Substitutions in a minibinder against a Propionibacteriales flavodoxin/nitric oxide synthase

The target is a flavodoxin/nitric oxide synthase from Propionibacteriales, possibly a single domain of it.

Target sequence: MNPASALVVVESCWGNTATIGRTVADALRAEGIDVTVVSAQDAPEVVPATVALLLIGAPTHNMGLPGPSTRRIAATRGAPTTGPGVAEWIDQVRLDGTPQILPFDTHVSGFSGSAAKAIRRRLRTRRIDARVGTGFLVAGEPPTLRPGETERAAAWGAQLARA

Starting binder sequence: VLDDLAERVDPRLIDAFIRVVRELERGDFGDLESPEAQRLLRRIAYYMRRMRREFIAENGGDADEFFDWLVAVMRSRLEDRVVEKVLDTFIDI

The two are predicted to dock like this:
């Protein structure tokens, strides 16, 4: 019997979305799930059939997914982000299996939009179904996770492991 | 150049957006958690969504092209300091 495995693909400008992805991964690992966490730049072109759970996380830019213009602006403000991200990966990725796909995001507030919803919409244009997971709040300059958000991420990971 | 900017979206939406940004600026962007600031931020987001919808429908562009267009519009109508504050609010940076 092959063990269940999870893949977490994350794009992050200030590290907040990466912190969420790592926190969820740690919670999944605590329940015995084999988890790989990668940046969108390092994400595989083909998701192997052994992956049962695919988490895709991105920060919310301009009410949606980061793009070249918003990444360029983040870089001029000191963020270490460069190159292609989740949007570009989604456009080219192939799935050898049928993983459960759960987008997640970081965002400033409910009015700022949701990268997780944008991920689901973009996957749907490729006829790939996904169910929006959850989003996590950031604030400040530079943005940092609001209190309680890493605890929410750990709880979400534990919940996903029991499903 | 600037004429190209005006052709992308109903200028009345642009004017309304700029007006709300200037109203938020009069509060000095100081307490963004206040009820008044939150009301203005929701209105700014509303106009941004309206402009984005119209921009994409009228021009066949994508969200990244809309973002570049919006930055150019703001730079033509607002001080750089104000433009940066709007960008901080609507990019998770």
């Amino acid at each position: 019997m092959n063990p269940a495995s999870a893949l977490v693909v994350v794009e992050s400008c200030w590290g907040n979305t990466a912190t969420i992805g790592r926190t969820v991964a740690d919670a999944l690992r605590a329940e015995g799930i084999d988890v790989t966490v990668v940046s969108a730049q390092d994400a595989p072109e083909v998701v192997p059939a052994t992956v049962a759970l695919l988490l895709i996380g991105a920060p919310t830019h301009n009410m949606g997914l980061p793009g070249p213009s918003t990444r360029r602006i983040a870089a001029t403000r000191g963020a270490p982000t460069t190159g292609p991200g989740v949007a570009e990966w989604i456009d080219q990725v192939r799935l050898d299996g049928t993983p459960q796909i759960l987008p997640f995001d970081t965002h400033v507030s409910g009015f700022s939009g949701s990268a997780a919803k944008a991920i689901r919409r973009r996957l749907r244009t490729r006829r790939i179904d996904a169910r929006v997971g959850t989003g996590f709040l950031v604030a400040g300059e530079p943005p940092t996770l609001r209190p309680g958000e890493t605890e929410r991420a750990a709880a979400w990971g534990a919940q996903l492991a029991r499903a | 150049v600037l004429d190209d900017l005006a052709e992308r979206v109903d200028p009345r939406l642009i004017d309304a957006f700029i007006r709300v940004v200037r109203e938020l600026e009069r509060g000095d962007f100081g307490d963004l958690e206040s009820p008044e600031a939150q009301r203005l931020l929701r209105r700014i987001a509303y106009y941004m969504r309206r402009m984005r919808r119209e921009f994409i429908a009228e021009n066949g562009g994508d969200a990244d092209e809309f973002f570049d267009w919006l930055v150019a519009v703001m730079r033509s109508r607002l001080e750089d300091r104000v433009v940066e504050k709007v960008l901080d609010t609507f990019i998770d940076i």

Every structure and change in binding below is a computer prediction, and none has been measured.

Problem. The binder changes A to V at position 45, D to I at position 64 and I to E at position 93. A45 touches target F111, D64 hydrogen-bonds to target S69, and I93 grazes target W14, H61 and P143. Is predicted affinity left intact?

Solution. No, predicted affinity drops, and the mutant cannot be placed reliably on the target. Losing the D64 side-chain bond is a plausible cause, but the substitutions cannot be judged separately. The starting design remains the running best.

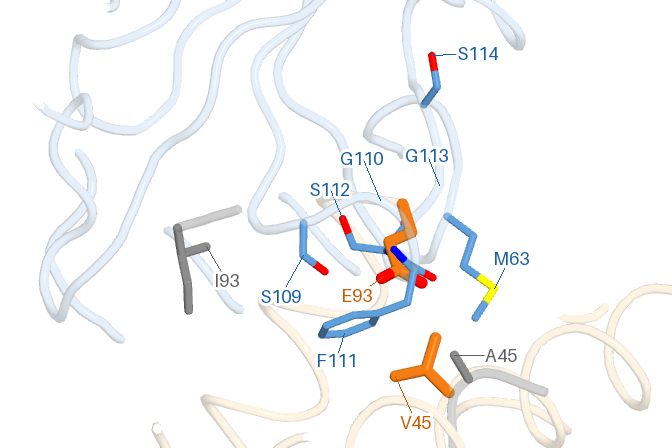
Positions 93 (I to E) and 45 (A to V) near target M63 and F111, with the mutant laid onto the earlier pose, old side chains gray, new ones orange and target residues blue. Only one of the repeated predictions is pictured each time, with dashes for its possible hydrogen bonds; the description keeps to bonds found in a majority of the models.

Problem. The binder changes M to L at position 74, which has no steady target contact, and D to P at position 92, which grazes target W14 and P143. Is this predicted to strengthen or weaken binding?

Solution. Neither; predicted binding stays about the same. Neither new residue holds a contact, though binder L87 now rests against target R77. The old side chains probably contribute little. The running best stands.

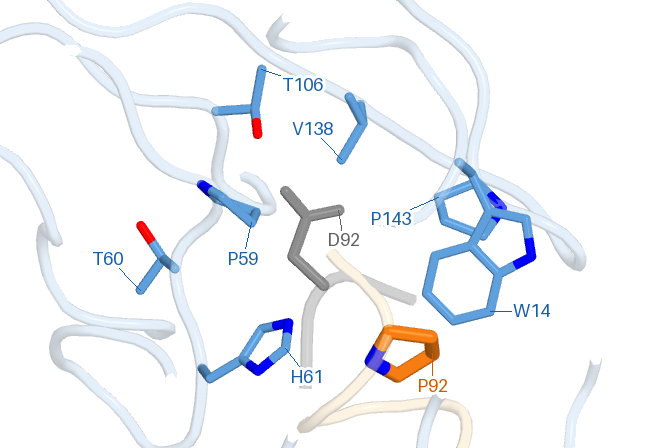
D to P at position 92, with target W14, H61 and P143.

Problem. Binder F67 lies against target N62, S69, T70 and I73. Would F to L at position 67 be preferred over the running best?

Solution. No, the running best is predicted to bind better, and the mutant's pose is uncertain. Leucine is also hydrophobic, but probably cannot cover this patch as the broad ring does.

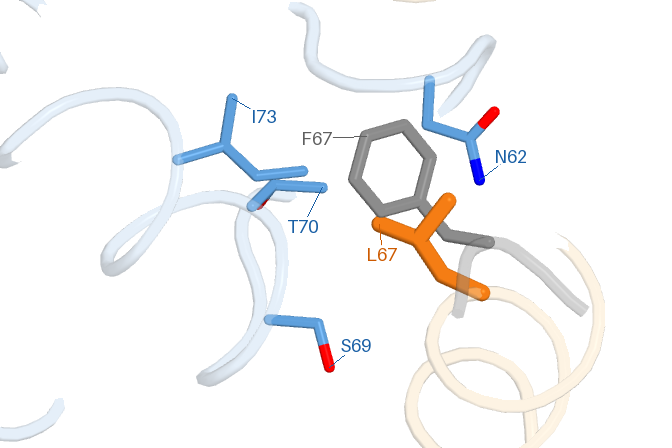
F to L at position 67, with target N62, S69, T70 and I73.

Problem. Binder I91 nestles against target H61 and T70. Does I to R at position 91 leave predicted affinity intact?

Solution. No, it drops, and no dependable pose emerges. A long, charged side chain may be hard to accommodate where a compact one sat. I91 stays.

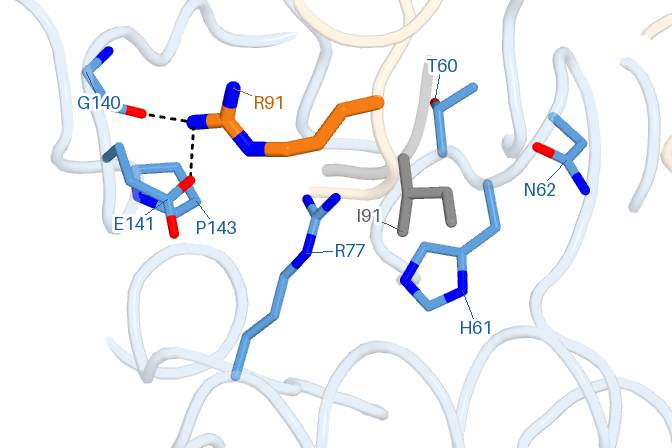
I to R at position 91, with target H61, N62 and R77.

Problem. Binder L87 brushes target I73 and R77. Is L to K at position 87 predicted to strengthen or weaken binding?

Solution. It is predicted to weaken it, leaving the pose in doubt. Lysine may be repelled by target R77, or the binder's own helix packing may need leucine. L87 stays.

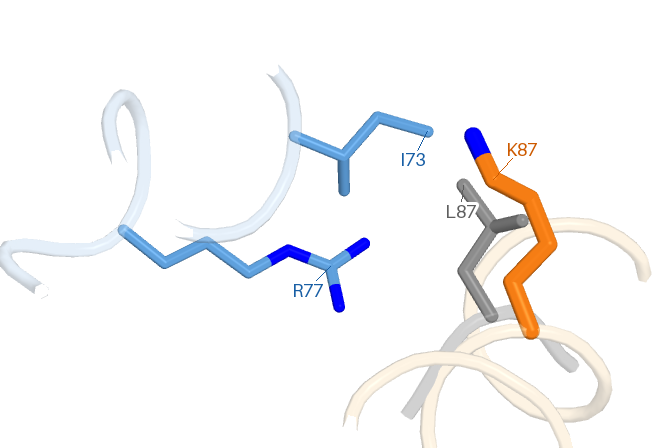
L to K at position 87, with target I73 and R77.

Problem. Binder R52 makes light contact with target N62 and M63. Would R to G at position 52 be preferred over the running best?

Solution. No, the running best is expected to bind better, and the mutant has no reliable placement. Glycine removes the side chain and can loosen a helix, and either effect could matter.

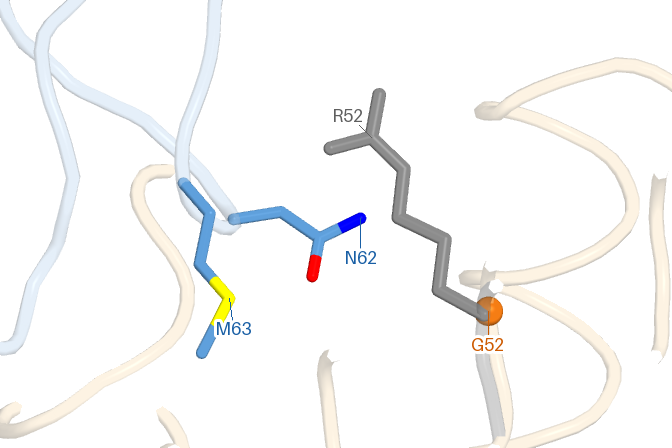
R to G at position 52 near target N62 and M63, with the mutant laid onto the earlier pose.

Problem. Does R to A at position 52, the same binder site beside target N62 and M63, leave predicted affinity intact?

Solution. No, it drops, again with an uncertain pose. Alanine suits helices, so flexibility alone is an unlikely explanation for both mutants. A longer side chain seems useful here, and R52 stays.

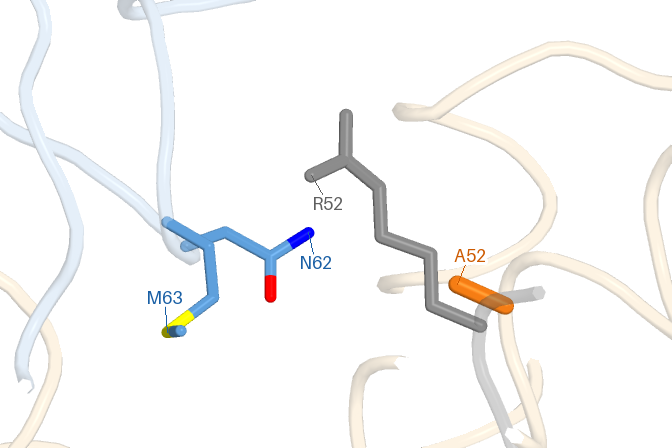
R to A at position 52, with target N62 and M63.

Problem. Binder D64 sits against target G67, P68 and S69, hydrogen-bonding to the backbone and side chain of S69. Is D to T at position 64 predicted to strengthen or weaken binding?

Solution. It is predicted to weaken it, and the pose becomes unreliable. Aspartate is well suited to capping the exposed backbone NH groups at the start of this target helix, a job that neutral threonine probably does less well. D64 stays.

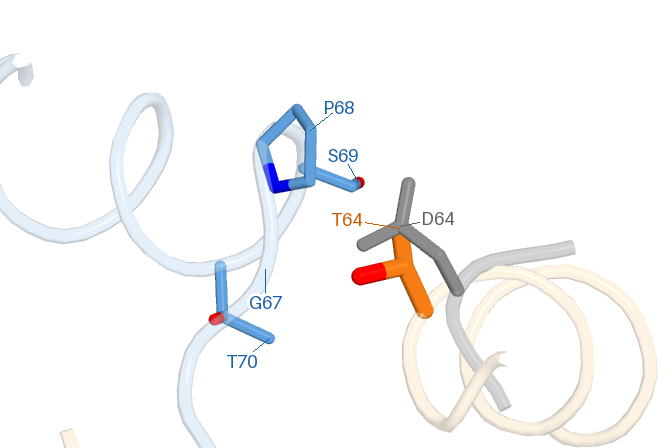
D to T at position 64, with target G67, P68, S69 and T70.

Problem. Binder D88 forms a salt bridge with target R77 but also touches the like-charged target E141. Would D to W at position 88 be preferred over the running best?

Solution. Yes, it is predicted to bind better. The tryptophan spreads across target W14, R77, E141, P142 and P143. Covering these aromatic and proline rings while removing a repulsion apparently outweighs the lost salt bridge. This mutant becomes the running best.

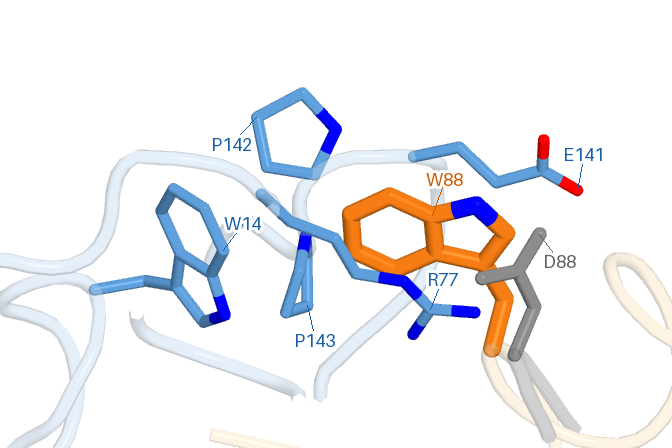
D to W at position 88, with target W14, R77, E141, P142 and P143.

Problem. Binder D92, in the terminal loop, now only skims target H61. Does D to L at position 92 leave predicted affinity intact?

Solution. Predicted affinity actually increases. L92 hydrogen-bonds through its backbone to target W14 and lies against target I73 and A74. Leucine probably finds nonpolar surface that aspartate could not use, although binder R75 now approaches the like-charged target R77. L92 joins W88 in the running best.

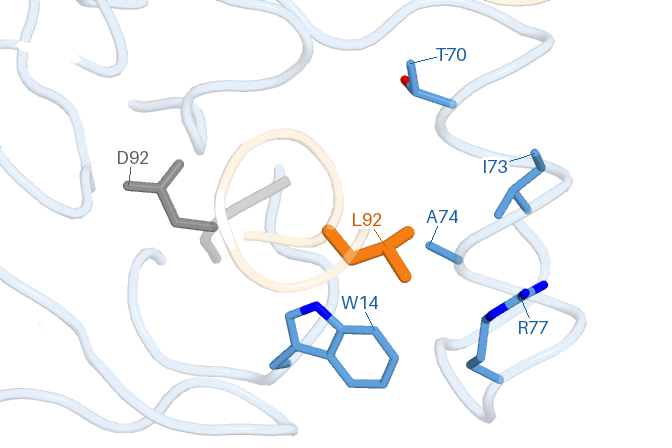
D to L at position 92 near target W14, I73 and A74, with the old binder laid onto the new pose.

Problem. The binder changes D to Y at position 64 and I to T at position 93. D64 bonds to target S69, while I93 touches target H107 and V108 and makes a backbone hydrogen bond to target W14. Is this predicted to strengthen or weaken binding?

Solution. It is predicted to weaken it greatly. Y64 loses the hydrogen bonds and merely grazes S69. T93 bonds to the backbone of target T60 and T106 and touches H107 and V138. The earlier threonine mutant at position 64 makes losing D64 the likelier cause, though neither substitution is isolated here. Both are dropped.

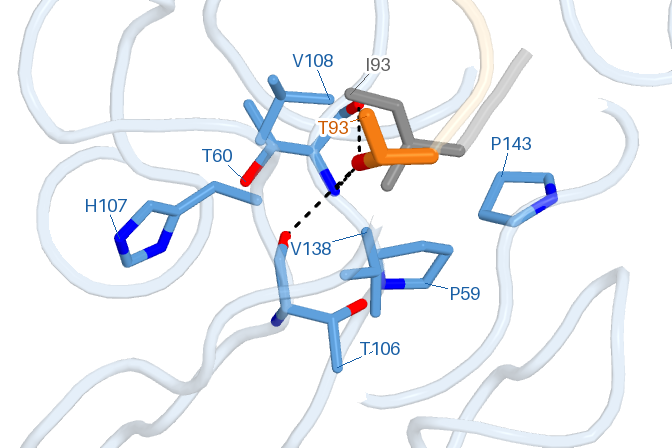
I to T at position 93, with target T60, T106, H107 and V138.

Problem. Binder L92 contacts target I73 and A74, with its backbone bonded to target W14. Would L to Y at position 92 be preferred over the running best?

Solution. No, the running best is predicted to bind better. Tyrosine keeps those contacts and adds a hydrogen bond to target R77. Around target F111, binder F90 loses contact while binder Q38 and R42 gain it. The bulky ring may shift the binder unfavorably, but the contacts give no clear explanation.

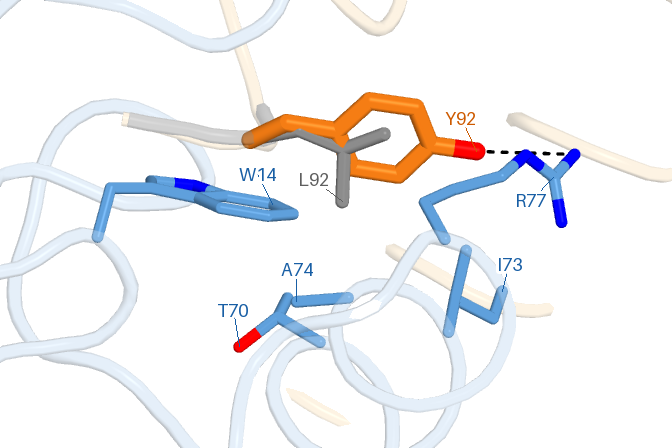
L to Y at position 92, with target W14, I73, A74 and R77.

Problem. The binder changes L to G at position 41 and I to A at position 93. L41 leans on target F111, and I93 contacts target W14, H107 and V108. Is predicted affinity left intact?

Solution. It actually increases. G41 hardly reaches F111, but binder Q38 and R42 now do. A93 touches target T60 and H107, with a backbone-to-backbone hydrogen bond to T60, and binder L92 moves from target I73 and A74 to W14. Smaller side chains may let the binder settle closer, though neither can be credited alone. Both enter the running best.

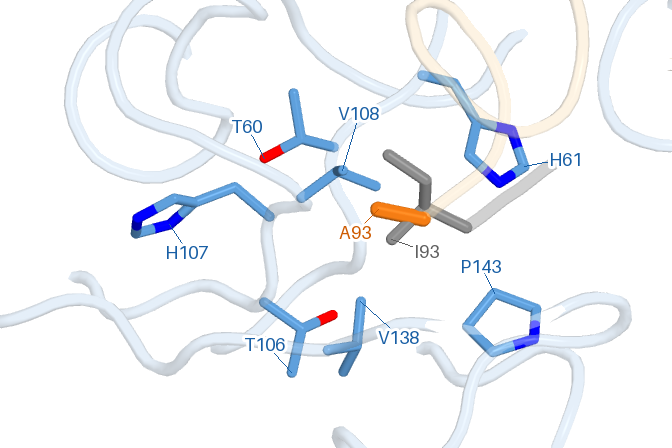
I to A at position 93, with target T60, H107 and V108.

Problem. Binder W88 covers target W14, R77, E141, P142 and P143. Is W to Y at position 88 predicted to strengthen or weaken binding?

Solution. Neither; predicted binding is about the same. Tyrosine keeps all these contacts except R77, suggesting that an aromatic ring over W14 and the prolines is what matters. W88 stays.

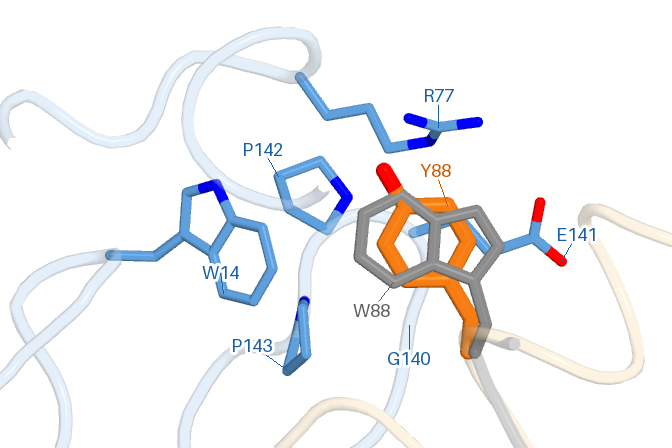
W to Y at position 88, with target W14, R77, P142 and P143.

Problem. Binder L92 now rests on target W14 and H61. Would L to I at position 92 be preferred over the running best?

Solution. No, the running best is expected to bind better. I92 lies against target I73 and A74 and bonds through its backbone to W14. Binder Q38 gains a hydrogen bond to target S109, but binder A45 and R49 lose target F111, and binder F67 loses target N62. Branching close to the backbone may disturb the wider fit.

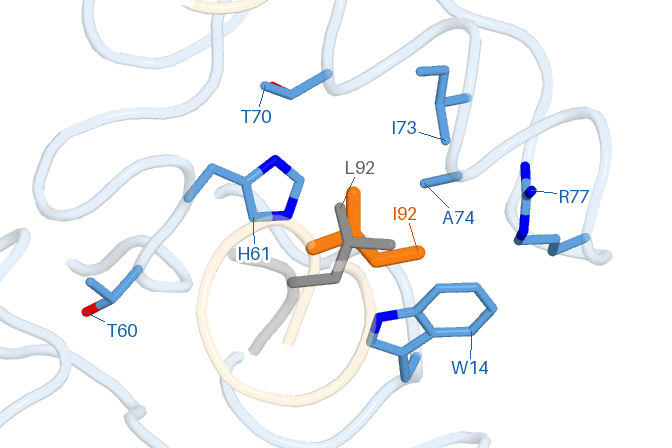
L to I at position 92, with target W14, H61, I73 and A74.

Problem. Binder D68 hydrogen-bonds to target S69. Does D to L at position 68 leave predicted affinity intact?

Solution. Yes, it is essentially intact. Leucine rests against S69 without the bond, so this aspartate seems dispensable, unlike D64. With no gain, the running best stands.

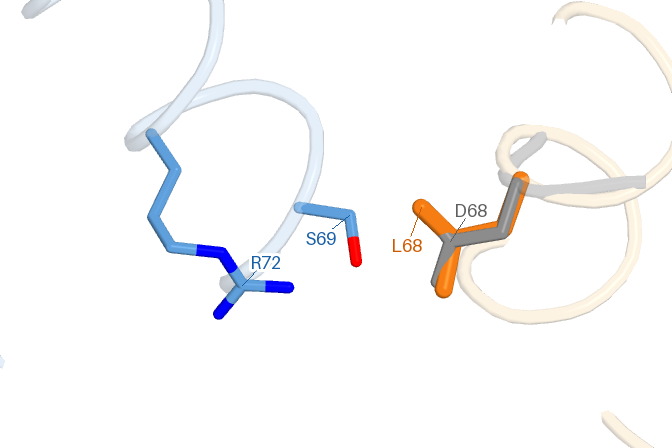
D to L at position 68, with target S69 and R72.

Problem. Binder G41 only just reaches target F111. Is G to V at position 41 predicted to strengthen or weaken binding?

Solution. Neither; the prediction hardly changes. Valine makes no steady contact. Binder E84 gains target R77, while binder Q38 and F90 lose F111 and binder R52 loses a bond to target N62. Glycine itself seems inessential, but it stays.

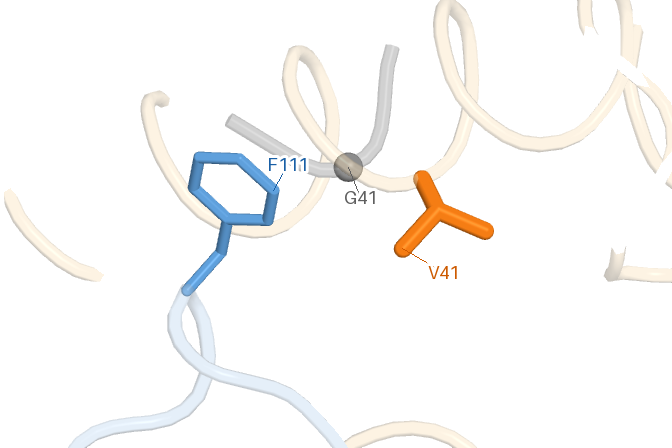
G to V at position 41, with target F111.

Problem. The binder changes R to Q at position 52, D to A at position 68 and I to T at position 91. R52 bonds to the backbone of target N62, D68 bonds to target S69, and I91 touches N62 with a backbone-to-backbone bond. Would this mutant be preferred over the running best?

Solution. Yes, it is predicted to bind better. Q52 only brushes N62, A68 only brushes S69, and T91 rests on target T70. Binder D64 adds a bond to the T70 backbone, and binder Q38 bonds to target S109. Binder T89 meets target F111 as binder R42, A45 and R49 leave it. The gain may come from this overall reseating, and cannot be assigned to any one substitution. All three are kept.

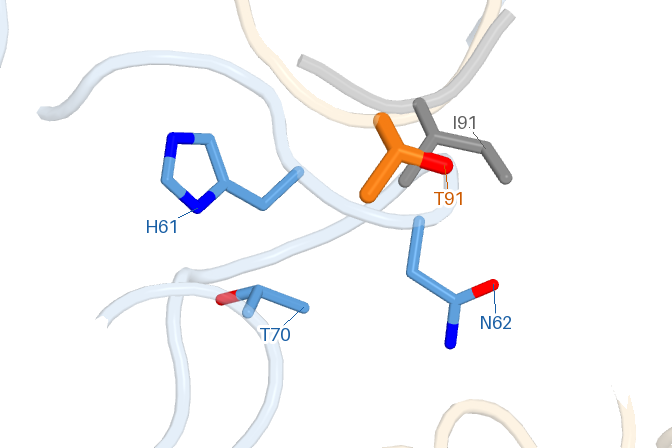
I to T at position 91, with target H61, N62 and T70.

This last mutant is the best overall, with a confidently modelled interface and far better predicted binding than the start. It carries G41, Q52, A68, W88, T91, L92 and A93.

Final binder sequence: VLDDLAERVDPRLIDAFIRVVRELERGDFGDLESPEAQRLGRRIAYYMRRMQREFIAENGGDADEFFAWLVAVMRSRLEDRVVEKVLWTFTLA

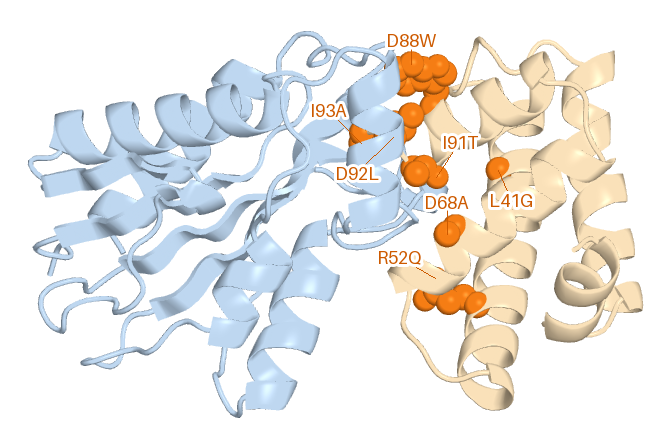
The final complex, with the target pale blue, the binder pale orange and side chains that differ from the start as orange spheres.

Against this target, the predictions favor aspartate at binder position 64 to cap the target helix at S69 and T70, and phenylalanine at 67 beside target N62 and I73. They favor tryptophan or tyrosine at 88 over target W14, P142 and P143, and leucine at 92, where isoleucine and tyrosine both fare worse. Binder M48, R49 and F90 lie against target M63, and F90 also meets target F111 and bonds to the backbone of N62 and M63, though none of them is tested by substitution. Alanine at 93, threonine at 91 and glutamine at 52 fit, but are supported only in combination, while positions 41 and 68 appear tolerant. The predictions argue against replacing D64, trimming F67 to leucine, shrinking position 52 to glycine or alanine, and placing a positive charge at 87 or 91.